Scientist: The target is a nuclear transport factor 2 family protein from Phycisphaeraceae: MIGALKDGRFVEGMEEFYADDVINEEPTGARTEGKATLIENEKQVIANVATYHGIDIKSFGVGSDDGNGNGVTFAEYKLTIDMKDGSRFNPDQVQVTRWEAGKAKHVTFYYNPQY

The starting nanobody, numbered sequentially, is: QVQLVESGGGLVQAGGSLRLSCAASGRTVSKLTIGWFRQAQGKEREFVATIRWKGGITYYTNSVKGRFTISRDDATNTVYLQMNSLKPEDTAIYYCAAVEKISLRPQNLPNEYDYWGQGTQVTVSS

Predicted complex (target, then binder):
Amino acid sequence: MIGALKDGRFVEGMEEFYADDVINEEPTGARTEGKATLIENEKQVIANVATYHGIDIKSFGVGSDDGNGNGVTFAEYKLTIDMKDGSRFNPDQVQVTRWEAGKAKHVTFYYNPQY
Amino acid sequence: QVQLVESGGGLVQAGGSLRLSCAASGRTVSKLTIGWFRQAQGKEREFVATIRWKGGITYYTNSVKGRFTISRDDATNTVYLQMNSLKPEDTAIYYCAAVEKISLRPQNLPNEYDYWGQGTQVTVSS
């Protein structure tokens, strides 16, 4: 999953790693259910991107791993994205991913949404 | 405290147009993400359109793309929803909502918004 973020292949990463019934939570209060819905939202975001400058991976941790594709991972990183309207999105963030059977089942993003 | 007052609702024939206004106070609209939501009788409140603060990127639900336009006027601290080619299924109470948070993704869920107006009724007759 981190490889797709490094390459800016966000939709491809979702297609490969997300469970069909994945839940996504944002610090804005959004709780979105379903891989298809998340991909549709991501396509709308991508249409508004002027430049993807990349990702600075700061740390990665495993909270749990049962060896059967179930567990929790933590990724601390900074994406830097310039939008077509001239705004920039580059908060420090932590992505917490809860895995079931090798698929991301619950993804929570933590960042300051008031930048 | 942000306060929102909607206006411009009414009765219109199918194919007609209306412009809804959302007058904000307590904070400039350029520092708010503002959305329009609607609720038809017996249904859940659904997303219509949103405009992000700063650069003004807009998002729309698919059923209104090409017919509705959200816009912002900083001089009057007002957000508008221009609704063209109205259909009977657009009949609903329309709510303006605002929040001081921003996301890359569309802020298209009601619980992402902290401030709400009282709503304005739009009725589209066939």

Colleague: All structures and changes in binding here are computed, not measured.

Scientist: What about Leu104Trp, Arg105Tyr and Leu109His in CDR3? The original residues touch, respectively, the target's Val45, Met83 and Phe89; Glu26; and Ala30.

Colleague: Predicted binding is weaker. Tyr105 and His109 extend their contacts, but Trp104 leaves target Met83, and binder Ile102 loses its backbone hydrogen bond to target Pro113. The added bulk may displace the loop.

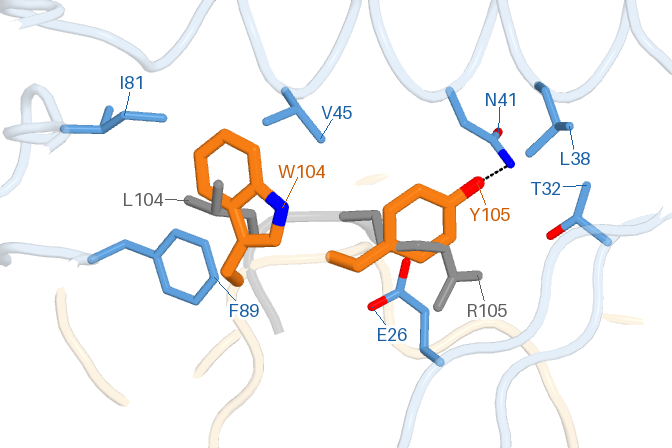
Arg105Tyr and Leu104Trp near target Glu26, Val45 and Phe89, with old side chains gray, new ones orange and target residues blue. In every panel, a dashed line is a polar contact in that particular model; the text counts only contacts that most of the models share.

Scientist: And Glu100Asp with Asn111Gln? Glu100 grazes target Gln114, while Asn111 hydrogen-bonds to target Gly29's backbone.

Colleague: Predicted binding is stronger, so this becomes the parent. Gln111 gives up its bond, but Asp100 hydrogen-bonds to Gln114. The shorter acid may fit better, though neither mutation is tested alone.

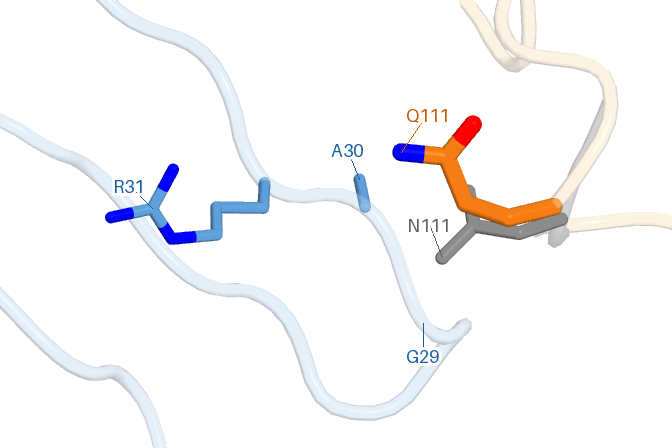
Asn111Gln beside target Gly29, Ala30 and Arg31.

Scientist: Suppose we add Leu104Trp and Leu109His? Leu104 sits against the target's hydrophobic Val45, Met83 and Phe89, and Leu109 against its Ala30.

Colleague: The modelled binding is much weaker. Trp104 trades target Met83 for Ile81, and His109 hydrogen-bonds to target Arg31 and Thr32. Binder Ile57 and Asp100 lose backbone bonds, suggesting that local gains disturb the wider fit.

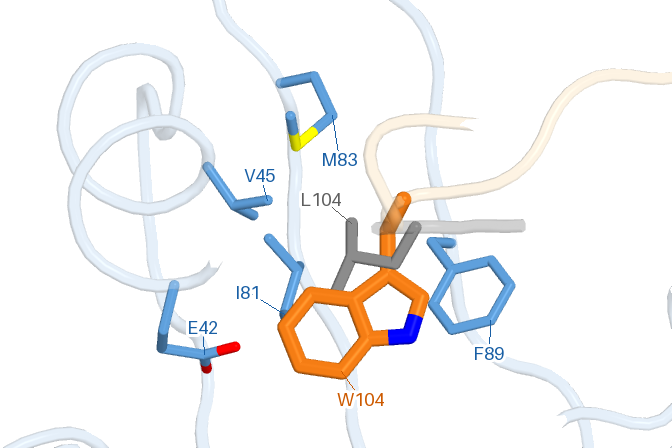
Leu104Trp among target Val45, Ile81, Met83 and Phe89.

Scientist: How about Leu104Trp, Arg105Tyr and Gln111Asn? Leu104 occupies that hydrophobic patch, Arg105 brushes target Asn24, Glu26 and Val45, and Gln111 skims Thr28, Gly29 and Arg31.

Colleague: Predicted binding is far weaker. No reliable binding arrangement emerges, so contacts cannot explain why.

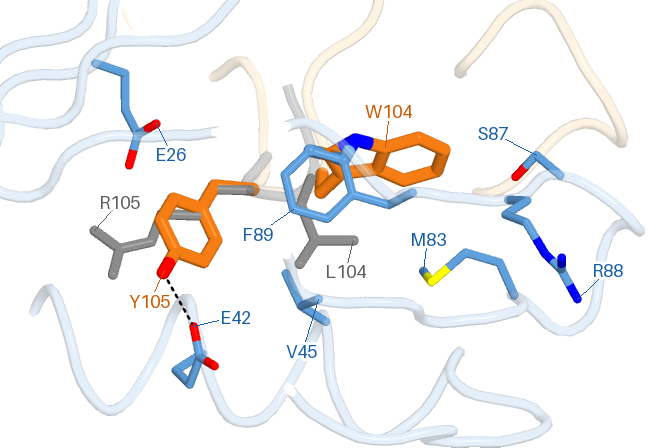
Leu104Trp and Arg105Tyr with target Glu26, Glu42, Val45 and Phe89.

Scientist: What of Gly56Thr, Arg105Tyr and Leu109His? Gly56, in CDR2, only grazes target Asp85, Arg105 is loosely engaged, and Leu109 rests on target Ala30.

Colleague: Binding is expected to be weaker. Thr56 remains peripheral, Tyr105 hydrogen-bonds to target Glu42, and His109 to Arg31's backbone. Binder Lys54, Ile57 and Asp100 lose hydrogen bonds, which may outweigh those gains.

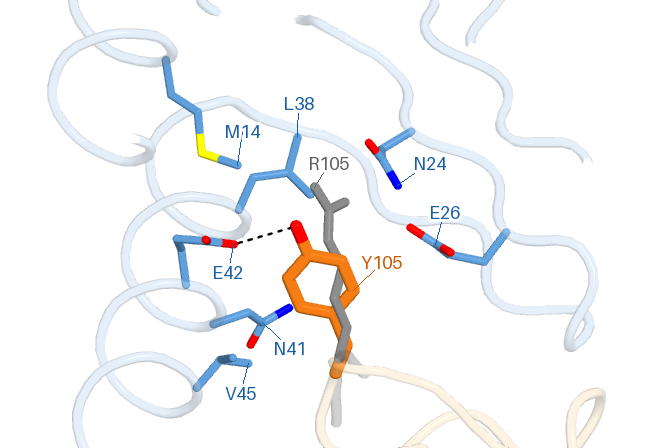
Arg105Tyr near target Glu26, Asn41, Glu42 and Val45.

Scientist: Take Arg52Asn, Arg105Tyr and Asn108Ser. The existing side chains make only glancing contact, with target Met83, the Glu26 area and Asn41, respectively.

Colleague: The prediction is much weaker binding, with no trustworthy complex. Lightly touching residues might still support loop shape, but the cause is unresolved.

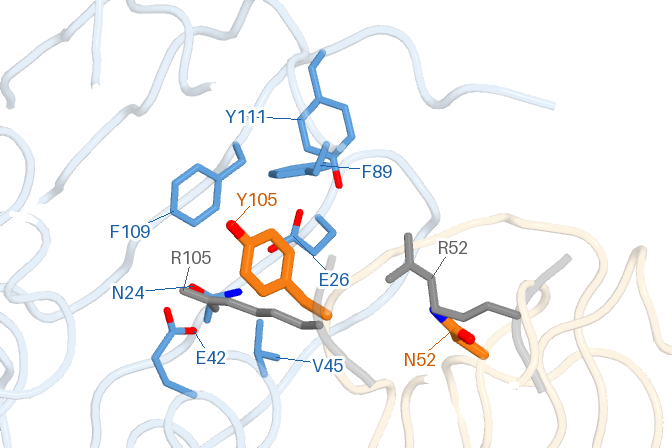
Arg105Tyr and Arg52Asn with target Glu26, Glu42, Val45 and Phe89.

Scientist: And Asp100Asn, Ser103Val and Arg105Ser? Asp100 hydrogen-bonds to target Gln114, Ser103 to target Tyr111, and Arg105 brushes target Glu26.

Colleague: Computed binding is far weaker, and the placement is uncertain. Valine lacks serine's hydroxyl, and two charged groups disappear; any of these could contribute.

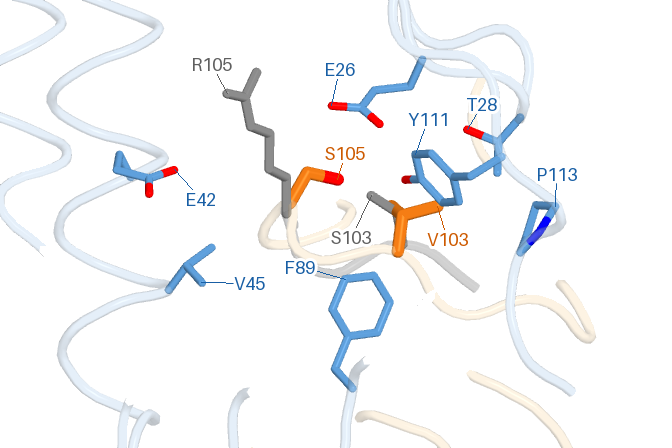
Ser103Val and Arg105Ser near target Glu26, Tyr111 and Pro113.

Scientist: What happens with Lys54Phe, Ile57Lys and Ser103His? Lys54 bonds to target Tyr115's backbone, Ile57 lies against target Asn48, Met83 and Asp85, and Ser103 bonds to target Tyr111.

Colleague: Much weaker binding is predicted, without a dependable structure. Putting a charge against Met83 may be costly, as may replacing two hydrogen-bonding side chains.

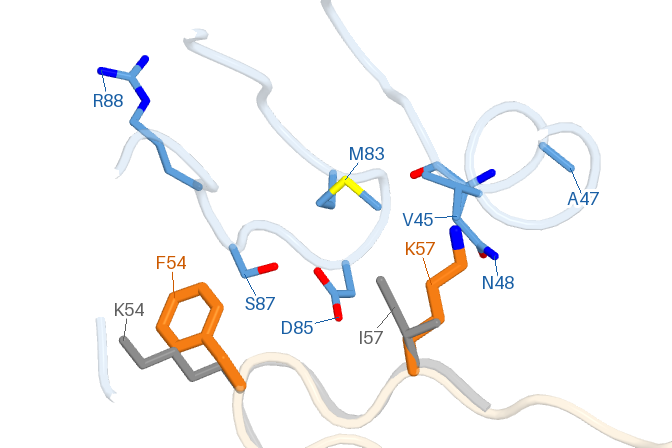
Ile57Lys and Lys54Phe near target Asn48, Met83 and Asp85, with the variant overlaid on the parent's pose.

Scientist: Consider Arg105Tyr with Pro106Tyr. Arg105 skims target Glu26 and Val45, while Pro106 rests on Asn41 in a target helix.

Colleague: Predicted binding is far weaker, with no convincing orientation. Proline restricts the backbone, so replacing it may loosen CDR3.

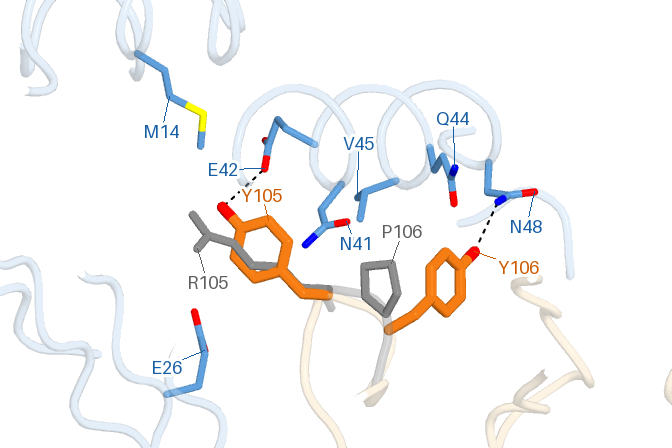
Arg105Tyr and Pro106Tyr near target Asn41, Glu42 and Val45.

Scientist: How do Arg52Ser, Ile102Val and Leu109Met fare? Arg52 grazes target Met83, Ile102 shares a backbone hydrogen bond with target Pro113, and Leu109 contacts target Ala30.

Colleague: They give weaker predicted binding. Val102 keeps the backbone bond and reaches target Phe89, but Ser52 has no lasting partner and Met109 makes only slight contact. Binder Ile57 also leaves target Asp85, so looser packing may be responsible.

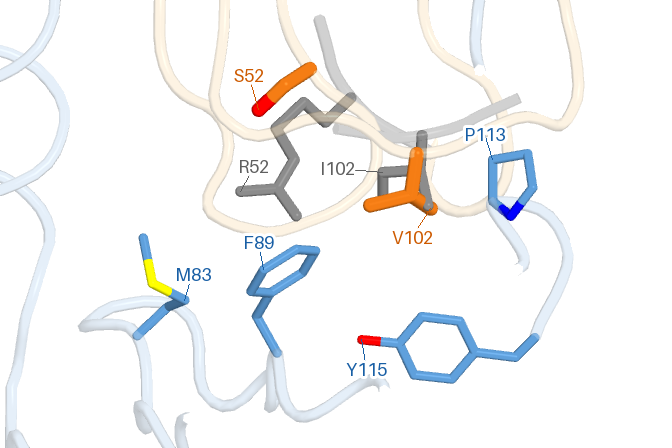
Ile102Val and Arg52Ser with target Met83, Phe89, Pro113 and Tyr115.

Scientist: What about just Arg105Tyr and Leu109His, replacing the light contact near target Glu26 and the packing against Ala30?

Colleague: Modelled binding is weaker. Tyr105 bonds to target Glu42, and His109 to Arg31 and Thr32. As in the version with Gly56Thr, binder Lys54, Ile57 and Asp100 lose hydrogen bonds, suggesting the shift does not depend on threonine.

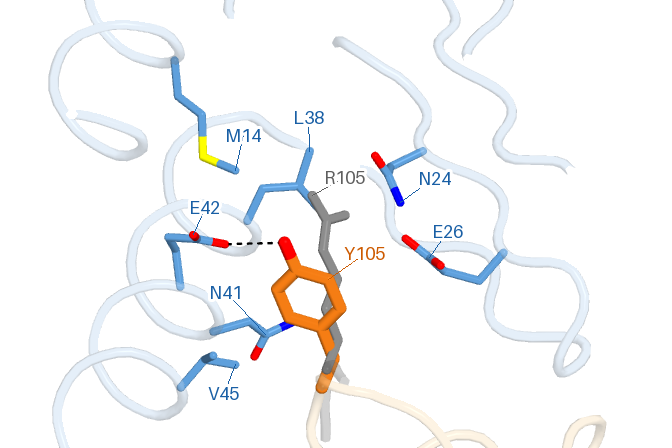
Arg105Tyr beside target Glu26, Asn41, Glu42 and Val45.

Scientist: And Asp100Glu, Gln107Asn and Gln111Asn? Asp100 bonds to target Gln114, while both glutamines brush target Thr28.

Colleague: The estimate is weaker binding. Asn111 regains its bond to target Gly29, but Glu100 loses Gln114 and Asn107 makes no consistent contact. This supports keeping Asp100 and Gln111 together, although Gln107Asn complicates the comparison.

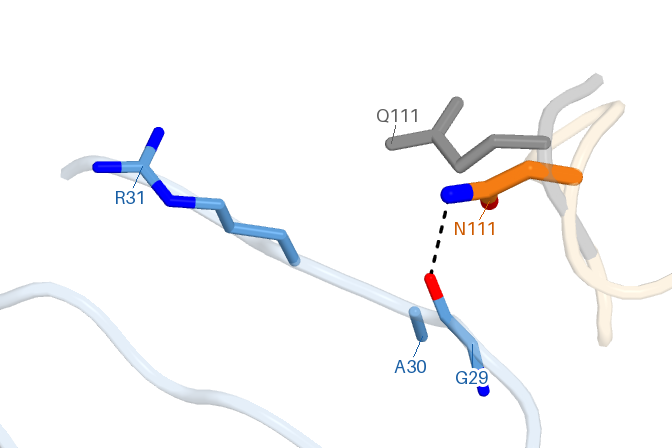
Gln111Asn beside target Gly29, Ala30 and Arg31.

Scientist: Suppose we make Lys54Ser, Lys101Asp and Glu112Arg. Lys54 bonds to target Tyr115, Lys101 lies against target Thr28 and Pro113, and Glu112 bonds to Thr28 and touches Ala30.

Colleague: Predicted binding is much weaker, and no credible complex forms. The two charge reversals may disrupt the fit around Thr28, though Lys54Ser could also matter.

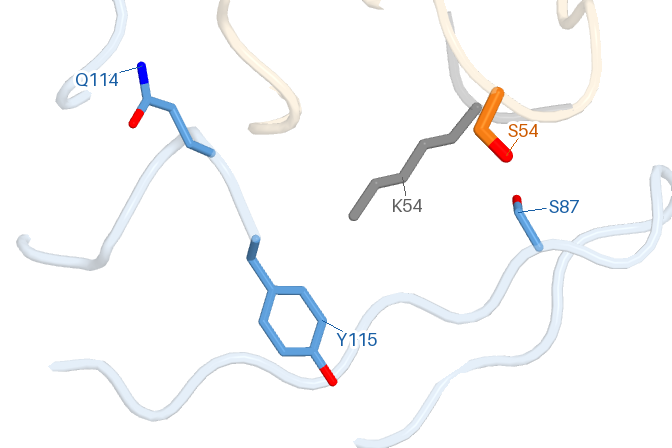
Lys54Ser near target Ser87, Gln114 and Tyr115, with the variant overlaid on the parent's pose.

Scientist: What of Asn108Pro and Glu112Gln? Asn108 grazes target Asn41, and Glu112 hydrogen-bonds to target Thr28.

Colleague: Binding is computed to be far weaker, with the arrangement unresolved. Proline may strain the loop, or neutral glutamine may accept Thr28's hydrogen bond less well.

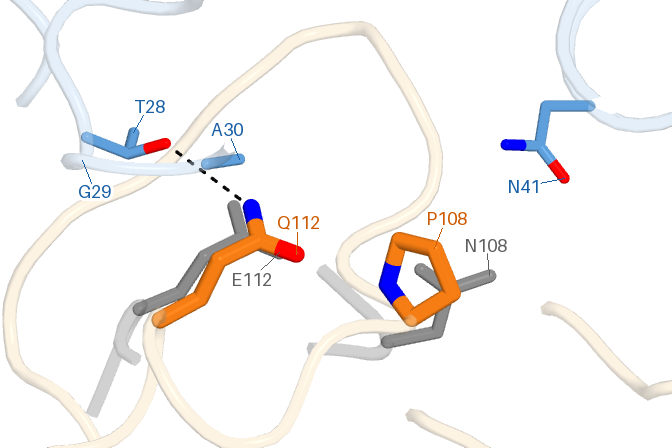
Glu112Gln and Asn108Pro near target Thr28, Ala30 and Asn41.

Scientist: How about Gly56Thr, Leu104Trp and Arg105Tyr? Gly56 skims target Asp85, Leu104 contacts target Val45, Met83 and Phe89, and Arg105 brushes target Glu26.

Colleague: Predicted binding is stronger, making this the new parent. Thr56 forms a backbone hydrogen bond with Asp85. Trp104 lies against Val45, Ile81 and Phe89, and both new rings hydrogen-bond to target Glu42.

Rings carrying hydrogen-bond donors plausibly suit a greasy patch bordered by an acid, offsetting bonds lost at binder Lys54, Asp100 and Ser103. Context matters, however: the same pair gives weaker predicted binding in the variants with Leu109His or Gln111Asn, both lacking Thr56.

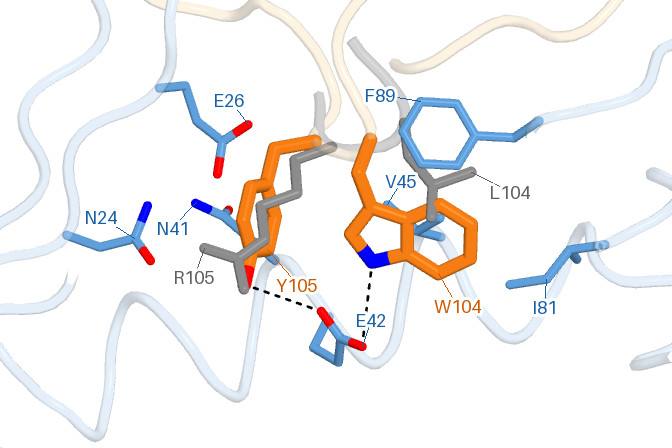
Leu104Trp and Arg105Tyr against target Glu26, Glu42, Val45, Ile81 and Phe89.

Scientist: And Asp100Glu with Leu109His? Asp100 now only brushes target Pro113, Gln114 and Tyr115, while Leu109 still rests on target Ala30.

Colleague: Much weaker binding is predicted. Glu100 has no stable partner. His109 bonds to target Arg31 and Thr32, but binder Tyr105 loses its packing against target Asn41 and Glu42. Histidine may pull the loop out of position, though it is never tested alone.

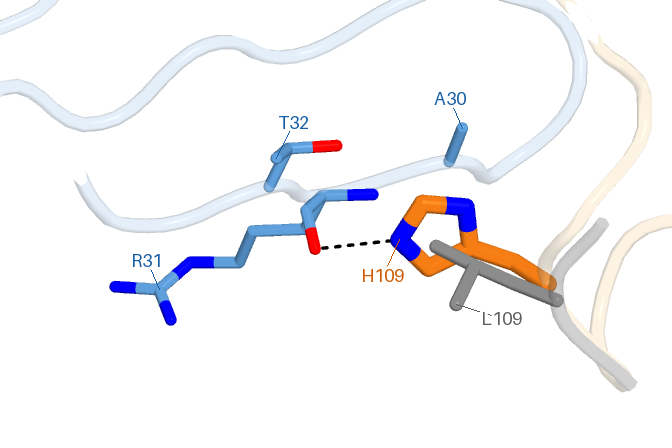
Leu109His beside target Ala30, Arg31 and Thr32.

Scientist: Which design comes out best overall?

Colleague: The one carrying Gly56Thr, Glu100Asp, Leu104Trp, Arg105Tyr and Asn111Gln, with stronger predicted binding than the start and a confidently modelled interface: QVQLVESGGGLVQAGGSLRLSCAASGRTVSKLTIGWFRQAQGKEREFVATIRWKGTITYYTNSVKGRFTISRDDATNTVYLQMNSLKPEDTAIYYCAAVDKISWYPQNLPQEYDYWGQGTQVTVSS

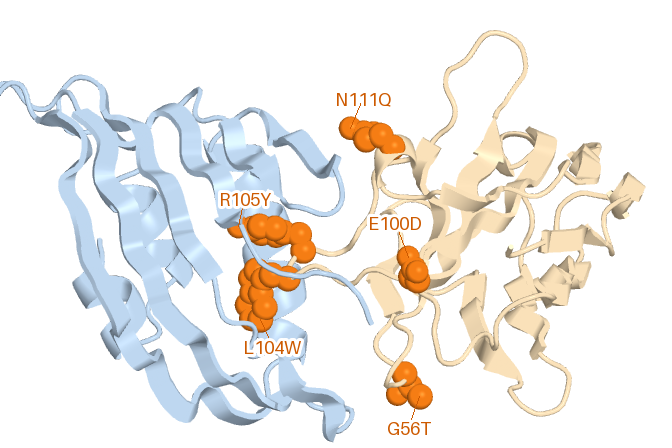
The final complex, with the target pale blue, the binder pale orange and the side chains that differ from the start as orange spheres.

Scientist: So what does this target want from a binder?

Colleague: The predictions favor aromatic hydrogen-bond donors at binder positions 104 and 105, covering the target's hydrophobic patch and reaching its Glu42, when accompanied by Thr56, Asp100 and Gln111. In CDR2, they favor backbone bonds from Thr56 and Ile57 to target Asp85, hydrophobic Ile57 against Met83, and aromatic Trp53 and Tyr59 against target Tyr115 and the Gln44–Val45 helix, respectively.

In CDR3, they favor keeping Lys101 and acidic Glu112 at target Thr28, Ile102's backbone bond to target Pro113, rigid Pro106 against the helix, and nonpolar Leu109 on target Ala30.

They disfavor combinations that reverse charges near target Thr28, put lysine at binder position 57, or remove proline at 106 or add it at 108. Every variant with histidine at 109 also has weaker predicted binding, so extra hydrogen bonds at one spot are no reason to accept losses across the interface.